Interviewer: The target is the bacterial UPF0235 protein H6Q46_301: MNQKKNLQANLEAPKTITLEIRAHESGVTFPVIVQPRSKKNGVVGFSEGALKVKVTAPPVEGAANEALIELLSQTLRIRKSNIEILKMKTSRRKLIHCKGISVNEMKSFIKIIEP

The starting nanobody, numbered sequentially along its chain, is: EVQLLESGGGLVQAGDSLRLSCAASGRTFRIGAMGWFRQAPGKEREFVAAINFIDGDTYYADSVKGRFTISRDNAKNTVYLQMNSLKPEDTAIYYCAALRFLIEGLPRVEEAYQYWGQGTQVTVSS

Designer: All structures and outcomes here are computed predictions, untested by experiment.

Interviewer: What does I103→Y, in the binder's CDR3, do to binding?

Designer: It greatly impairs predicted binding. I103 rests against target F109 and I113, and with tyrosine there is no reliable bound arrangement. The larger ring and its hydroxyl probably fit this hydrophobic patch poorly.

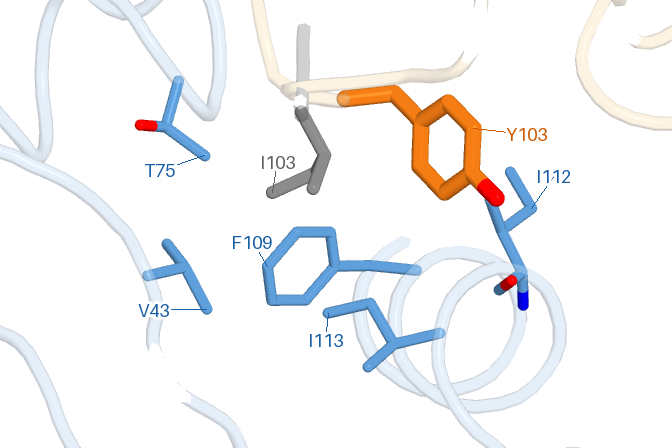
I103→Y overlaid on the parent's pose, with the old side chain gray, the new one orange, and target residues including F109 and I113 blue. Here and below, any dashes link polar atoms that lie close in one sampled model; the discussion ignores those that don't recur across predictions.

Interviewer: Which binds more tightly, the CDR3 candidate Q114→R or the parent sequence?

Designer: The parent sequence, by a wide predicted margin. Q114 only grazes target I112, yet the candidate cannot be placed with confidence. So slight a contact doesn't explain the loss.

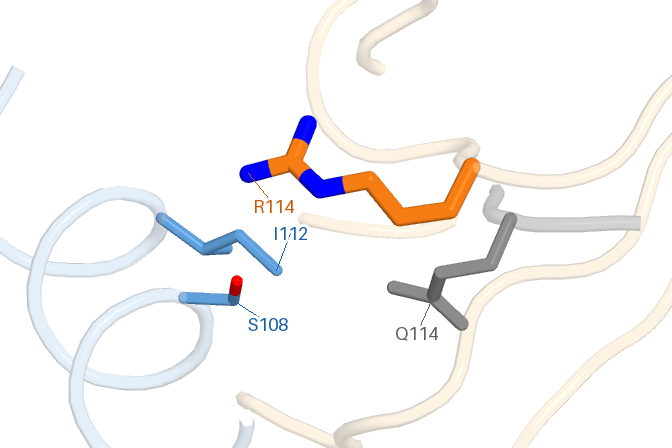
Q114→R beside target S108 and I112.

Interviewer: Does G32→S/L102→I/I103→T hold onto the target as well as before?

Designer: No, it is predicted to hold far less well, with no dependable pose. In the parent, CDR1's G32 brushes target R77, and CDR3's L102 forms a backbone-to-backbone hydrogen bond with target T75. Threonine at 103 would bring a hydroxyl to the hydrophobic patch, but any of the three could be responsible.

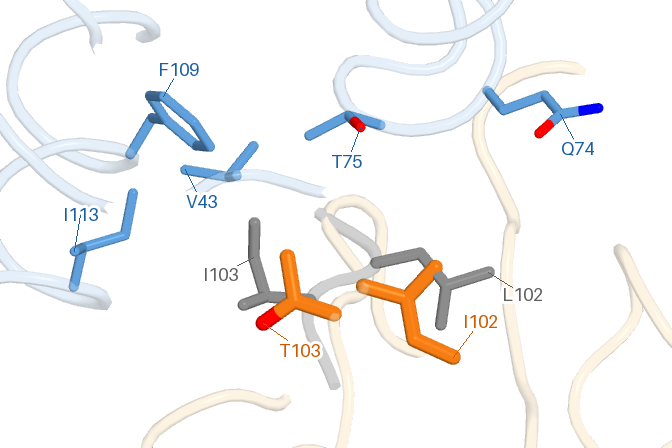
I103→T and L102→I overlaid on the parent's pose, near target T75, F109 and I113.

Interviewer: Is F29→S/I103→V/E111→K harmful or helpful to the complex?

Designer: Helpful in the prediction, so this becomes the parent sequence. In CDR1, F29 lies against target R77, I78 and R79, with a backbone hydrogen bond to R77, whereas serine only brushes R77. V103 stays hydrophobic, keeps target F109 and I113, and adds target V43. Binder position 111, in CDR3, goes from no steady contact to grazing target K111, I112 and E114. Lysine may suit that glutamate, but the credit can't be divided.

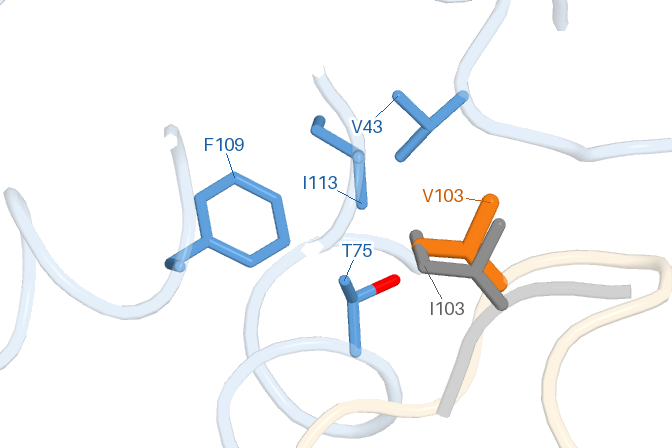
I103→V among target V43, F109 and I113.

Interviewer: On this parent, is the effect of Q114→R on affinity positive, negative or null?

Designer: About null, as computed, and the parent stays. A faint contact with target I112 gives way to a faint one with target E105. The same substitution is very costly in the starting design, so its effect seems to depend on the surrounding sequence.

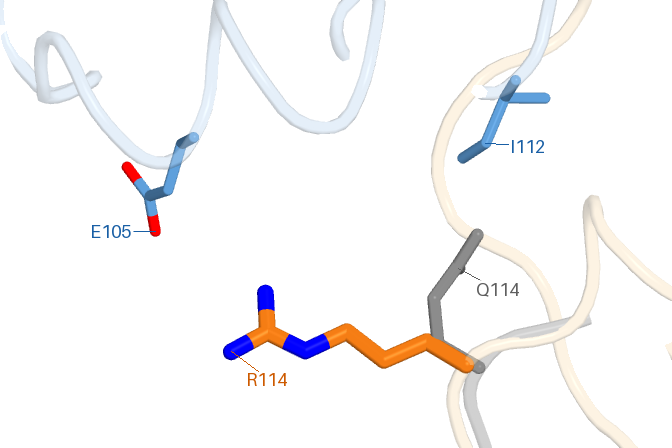
Q114→R with target E105 and I112.

Interviewer: Is R30→N/I54→M/R100→E an improvement or a regression?

Designer: A large predicted regression, without a trustworthy pose. R30 in CDR1 and R100 in CDR3 both form salt bridges with target E105. R100 also hydrogen-bonds to the backbone of target L76 and leans on target R77, while CDR2's I54 meets target Q74 and R77. Removing one positive charge and reversing the other plausibly turns attraction to E105 into repulsion.

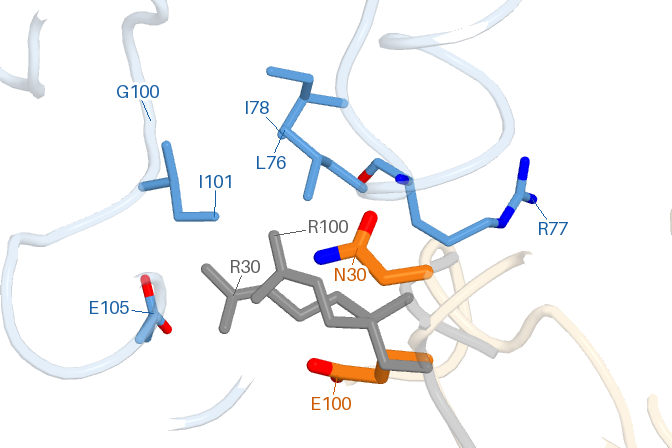
R100→E and R30→N overlaid on the parent's pose, near target L76, R77 and E105.

Interviewer: What does S29→K/I31→F/R100→Q do to binding?

Designer: It severely weakens modelled binding, and no clear pose emerges. In the parent, S29 grazes target R77 and I31 makes a backbone hydrogen bond to it. Neutral glutamine cannot reproduce R100's salt bridge, though the two bulkier CDR1 residues may also interfere.

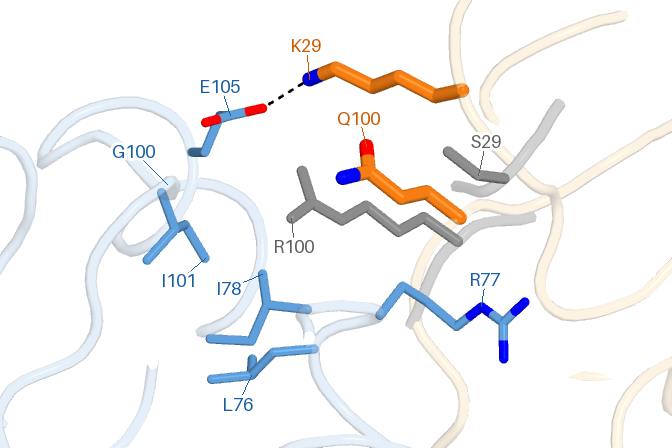
R100→Q and S29→K near target L76, R77 and E105.

Interviewer: Which binds more tightly, R30→T/G32→E/E104→Y or the parent sequence?

Designer: The parent is expected to bind far more tightly, and the candidate's placement is uncertain. Two salt bridges lose their binder partners: R30 with target E105, and CDR3's E104 with target K40. Glutamate also adds bulk and charge where G32 skims target R77. Each could contribute.

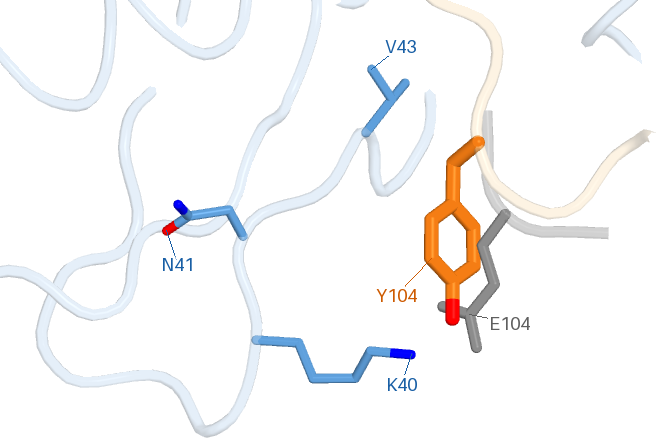
E104→Y overlaid on the parent's pose, beside target K40, N41 and V43.

Interviewer: Does R30→P/I54→V/R100→L hold on as well as the parent?

Designer: No, its predicted hold is much weaker, with no settled pose. Neither proline nor leucine can pair with target E105 as the arginines do, and proline may distort CDR1. Valine also shortens the side chain facing target Q74 and R77.

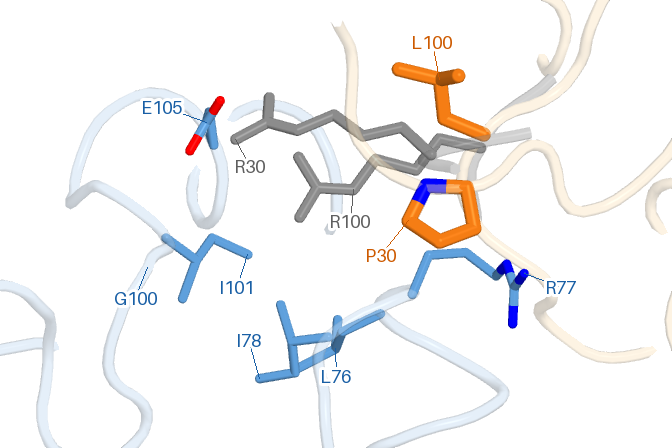
R100→L and R30→P overlaid on the parent's pose, near target L76, R77 and E105.

Interviewer: Is I31→L/I54→T/L102→F harmful or helpful?

Designer: Harmful, according to the prediction. Binder positions 31 and 102 keep their backbone hydrogen bonds to target R77 and T75. T54 still meets target Q74, and hydrogen-bonds to R77 where isoleucine packs against it. Binder R100 also loses its packing on R77. The new bond may not repay that lost packing, but no single substitution is isolated.

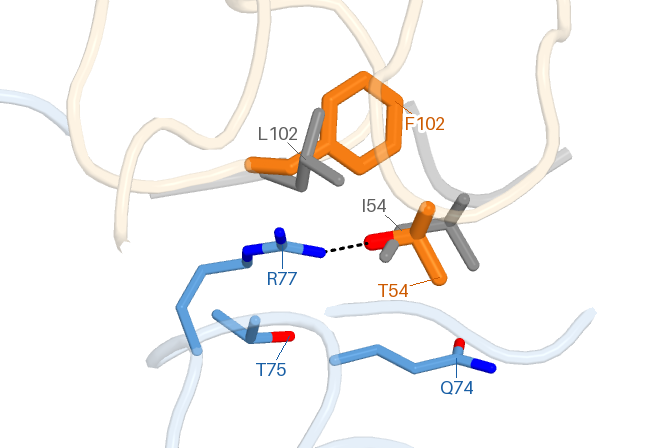
I54→T and L102→F with target Q74, T75 and R77.

Interviewer: Is the effect of F101→L/L102→Y/V103→Q on affinity positive, negative or null?

Designer: Strongly negative, as modelled, with no convincing complex. F101, in CDR3, nestles against target L76, F109 and I112, and V103 against target V43, F109 and I113. Shrinking one and making the other polar probably undermines this hydrophobic core. Tyrosine at 102, whose backbone bonds to target T75 in the parent, may add its own cost.

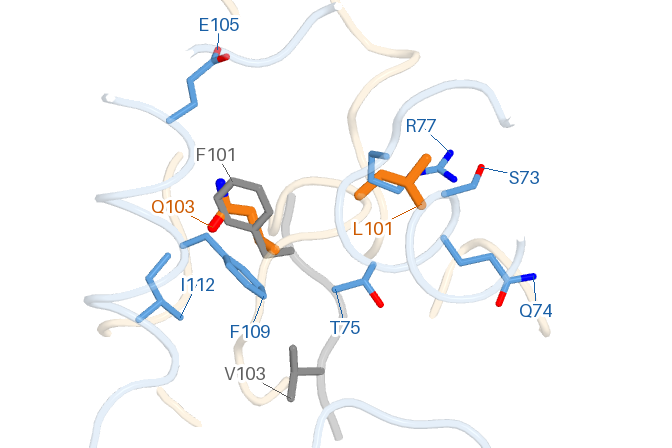
F101→L and V103→Q overlaid on the parent's pose, near target T75, F109 and I112.

Interviewer: Is I54→V/D55→S/P107→L an improvement or a regression?

Designer: A predicted improvement, and all three carry forward. V54 touches target Q74 and R77 more lightly than isoleucine does. Binder positions 55 in CDR2 and 107 in CDR3 have no steady contact before or after, so the contacts don't explain the gain. Since valine is acceptable here, the arginine substitutions look likelier to be the trouble in R30→P/I54→V/R100→L.

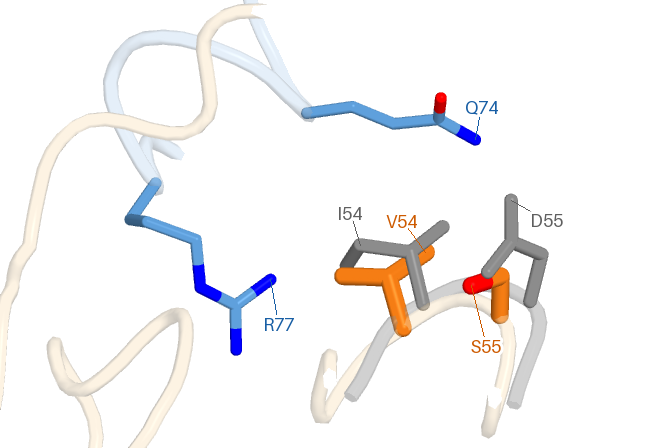
I54→V and D55→S near target Q74 and R77.

Interviewer: What does A112→G, in CDR3, do to binding?

Designer: It enhances predicted binding and joins the parent sequence. Alanine and glycine both just graze target I112, so the differences appear elsewhere. Binder V54 gains packing on target R77 as binder R100 loses it, and F101 now reaches target E105. Glycine's flexibility may let the loop settle differently.

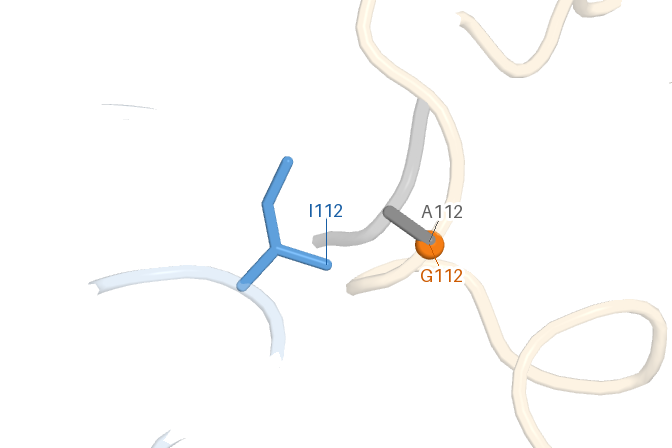
A112→G beside target I112.

Interviewer: Which binds more tightly, R30→E/F101→L/L102→I or the parent sequence?

Designer: The parent, by far, in the prediction; the candidate finds no reliable pose. R30 bonds to the backbone of target G100 and pairs with target E105, which glutamate would likely repel. Leucine probably covers less than F101, which spans target L76, E105, S108, F109 and I112. Isoleucine adds branching beside the backbone that bonds to target T75. Their separate costs are unknown.

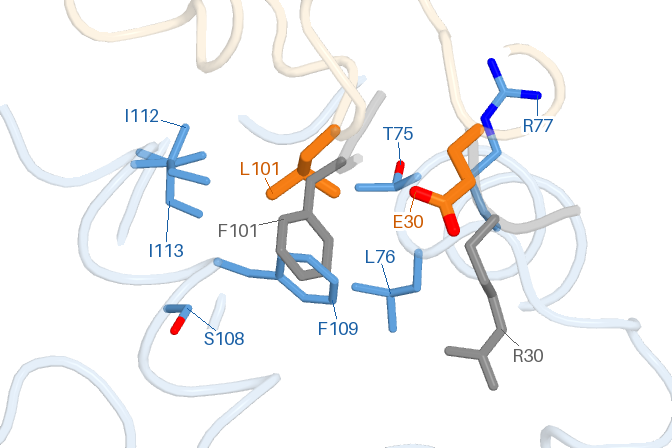
F101→L and R30→E with target L76, S108, F109 and I112.

Interviewer: Does A33→G/V109→K/Q114→R hold on as well as before?

Designer: Yes, and it is predicted to hold even better, making it the new parent sequence. Binder positions 33 in CDR1 and 109 in CDR3 make no steady contact either way. Q114 rests on target I112, whereas R114 only skims target S108, and V54 loses its packing on target R77. These contacts don't account for the gain, and Q114→R can't be credited alone.

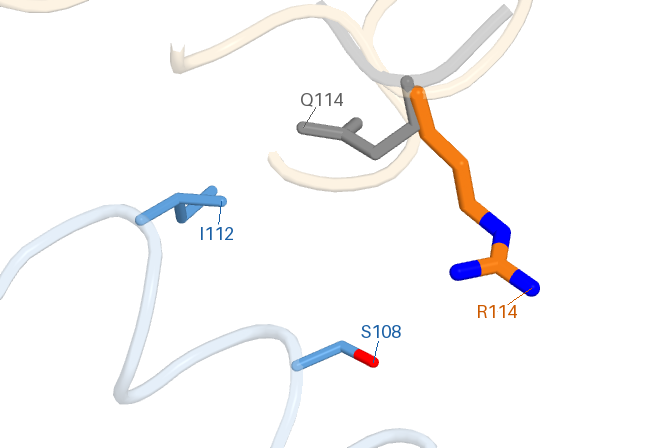
Q114→R near target S108 and I112.

Interviewer: Is L102→Y harmful or helpful?

Designer: Very harmful, as computed. The backbone hydrogen bond with target T75 survives, V54 regains packing on target R77, and binder E104 gains a salt bridge with target K40. The contacts therefore leave the loss unexplained. Every candidate replacing L102 fares worse, which suggests its side chain matters, though only tyrosine appears alone.

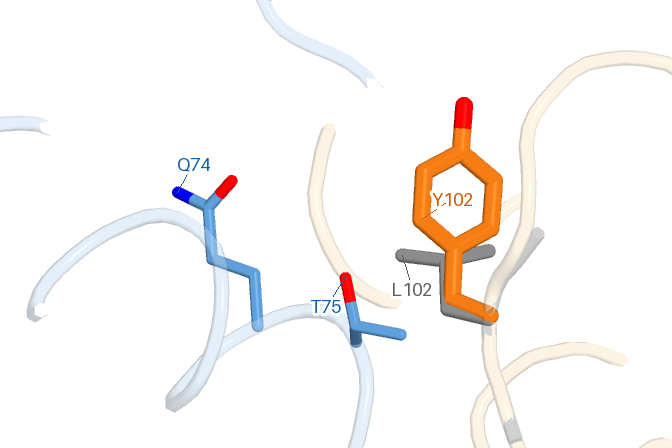
L102→Y beside target Q74 and T75.

Interviewer: Is the effect of R30→S/F101→H/K111→S on affinity positive, negative or null?

Designer: Sharply negative for predicted affinity, with no credible pose. In the parent, binder K111 now lies against target I112 and hydrogen-bonds to the backbones of target I112 and E114. Serine is probably too short to replace either that or R30's links to target G100 and E105. Histidine also makes the ring at 101 smaller and more polar. All three may contribute.

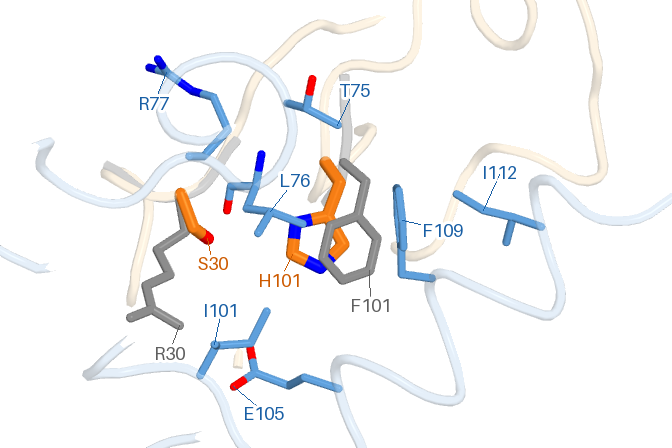
F101→H and R30→S overlaid on the parent's pose, near target L76, E105, F109 and I112.

Interviewer: Which design comes out best overall?

Designer: The one carrying F29→S/A33→G/I54→V/D55→S/I103→V/P107→L/V109→K/E111→K/A112→G/Q114→R. It is predicted to bind far better than the start, with a confidently modelled interface.

Its sequence is: EVQLLESGGGLVQAGDSLRLSCAASGRTSRIGGMGWFRQAPGKEREFVAAINFVSGDTYYADSVKGRFTISRDNAKNTVYLQMNSLKPEDTAIYYCAALRFLVEGLLRKEKGYRYWGQGTQVTVSS

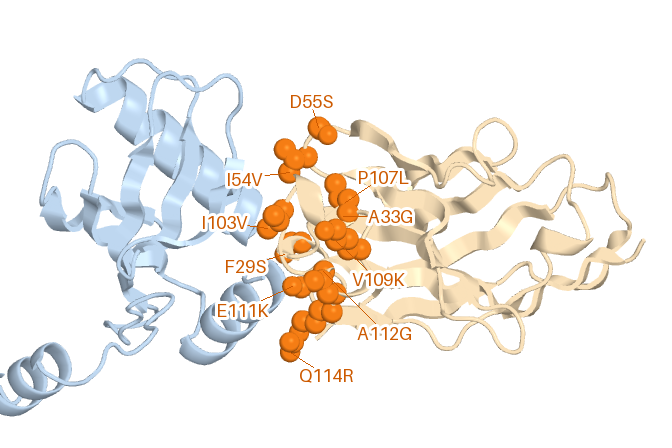
The whole final complex, with the target pale blue, the binder pale orange, and side chains that differ from the start as orange spheres.

Interviewer: What does this target want from a binder?

Designer: The predictions favor a hydrophobic CDR3 against the target's helical surface around L76, F109, I112 and I113. On the binder, that means phenylalanine at 101, a compact aliphatic residue such as valine at 103, and the never-varied leucine at 106.

Around that core, they favor binder arginines at 30 and 100 to pair with target E105, and lysine at 111 to reach the backbone of target I112 and E114. Binder I31 and L102 supply backbone hydrogen bonds to target R77 and T75, and V54 rests on target Q74. Several gains involve positions with little direct contact, most clearly glycine at binder 112.

They disfavor tyrosine at binder 102 or 103. They also disfavor candidates that remove either arginine, replace F101 or make position 103 polar, although that evidence comes from combined substitutions.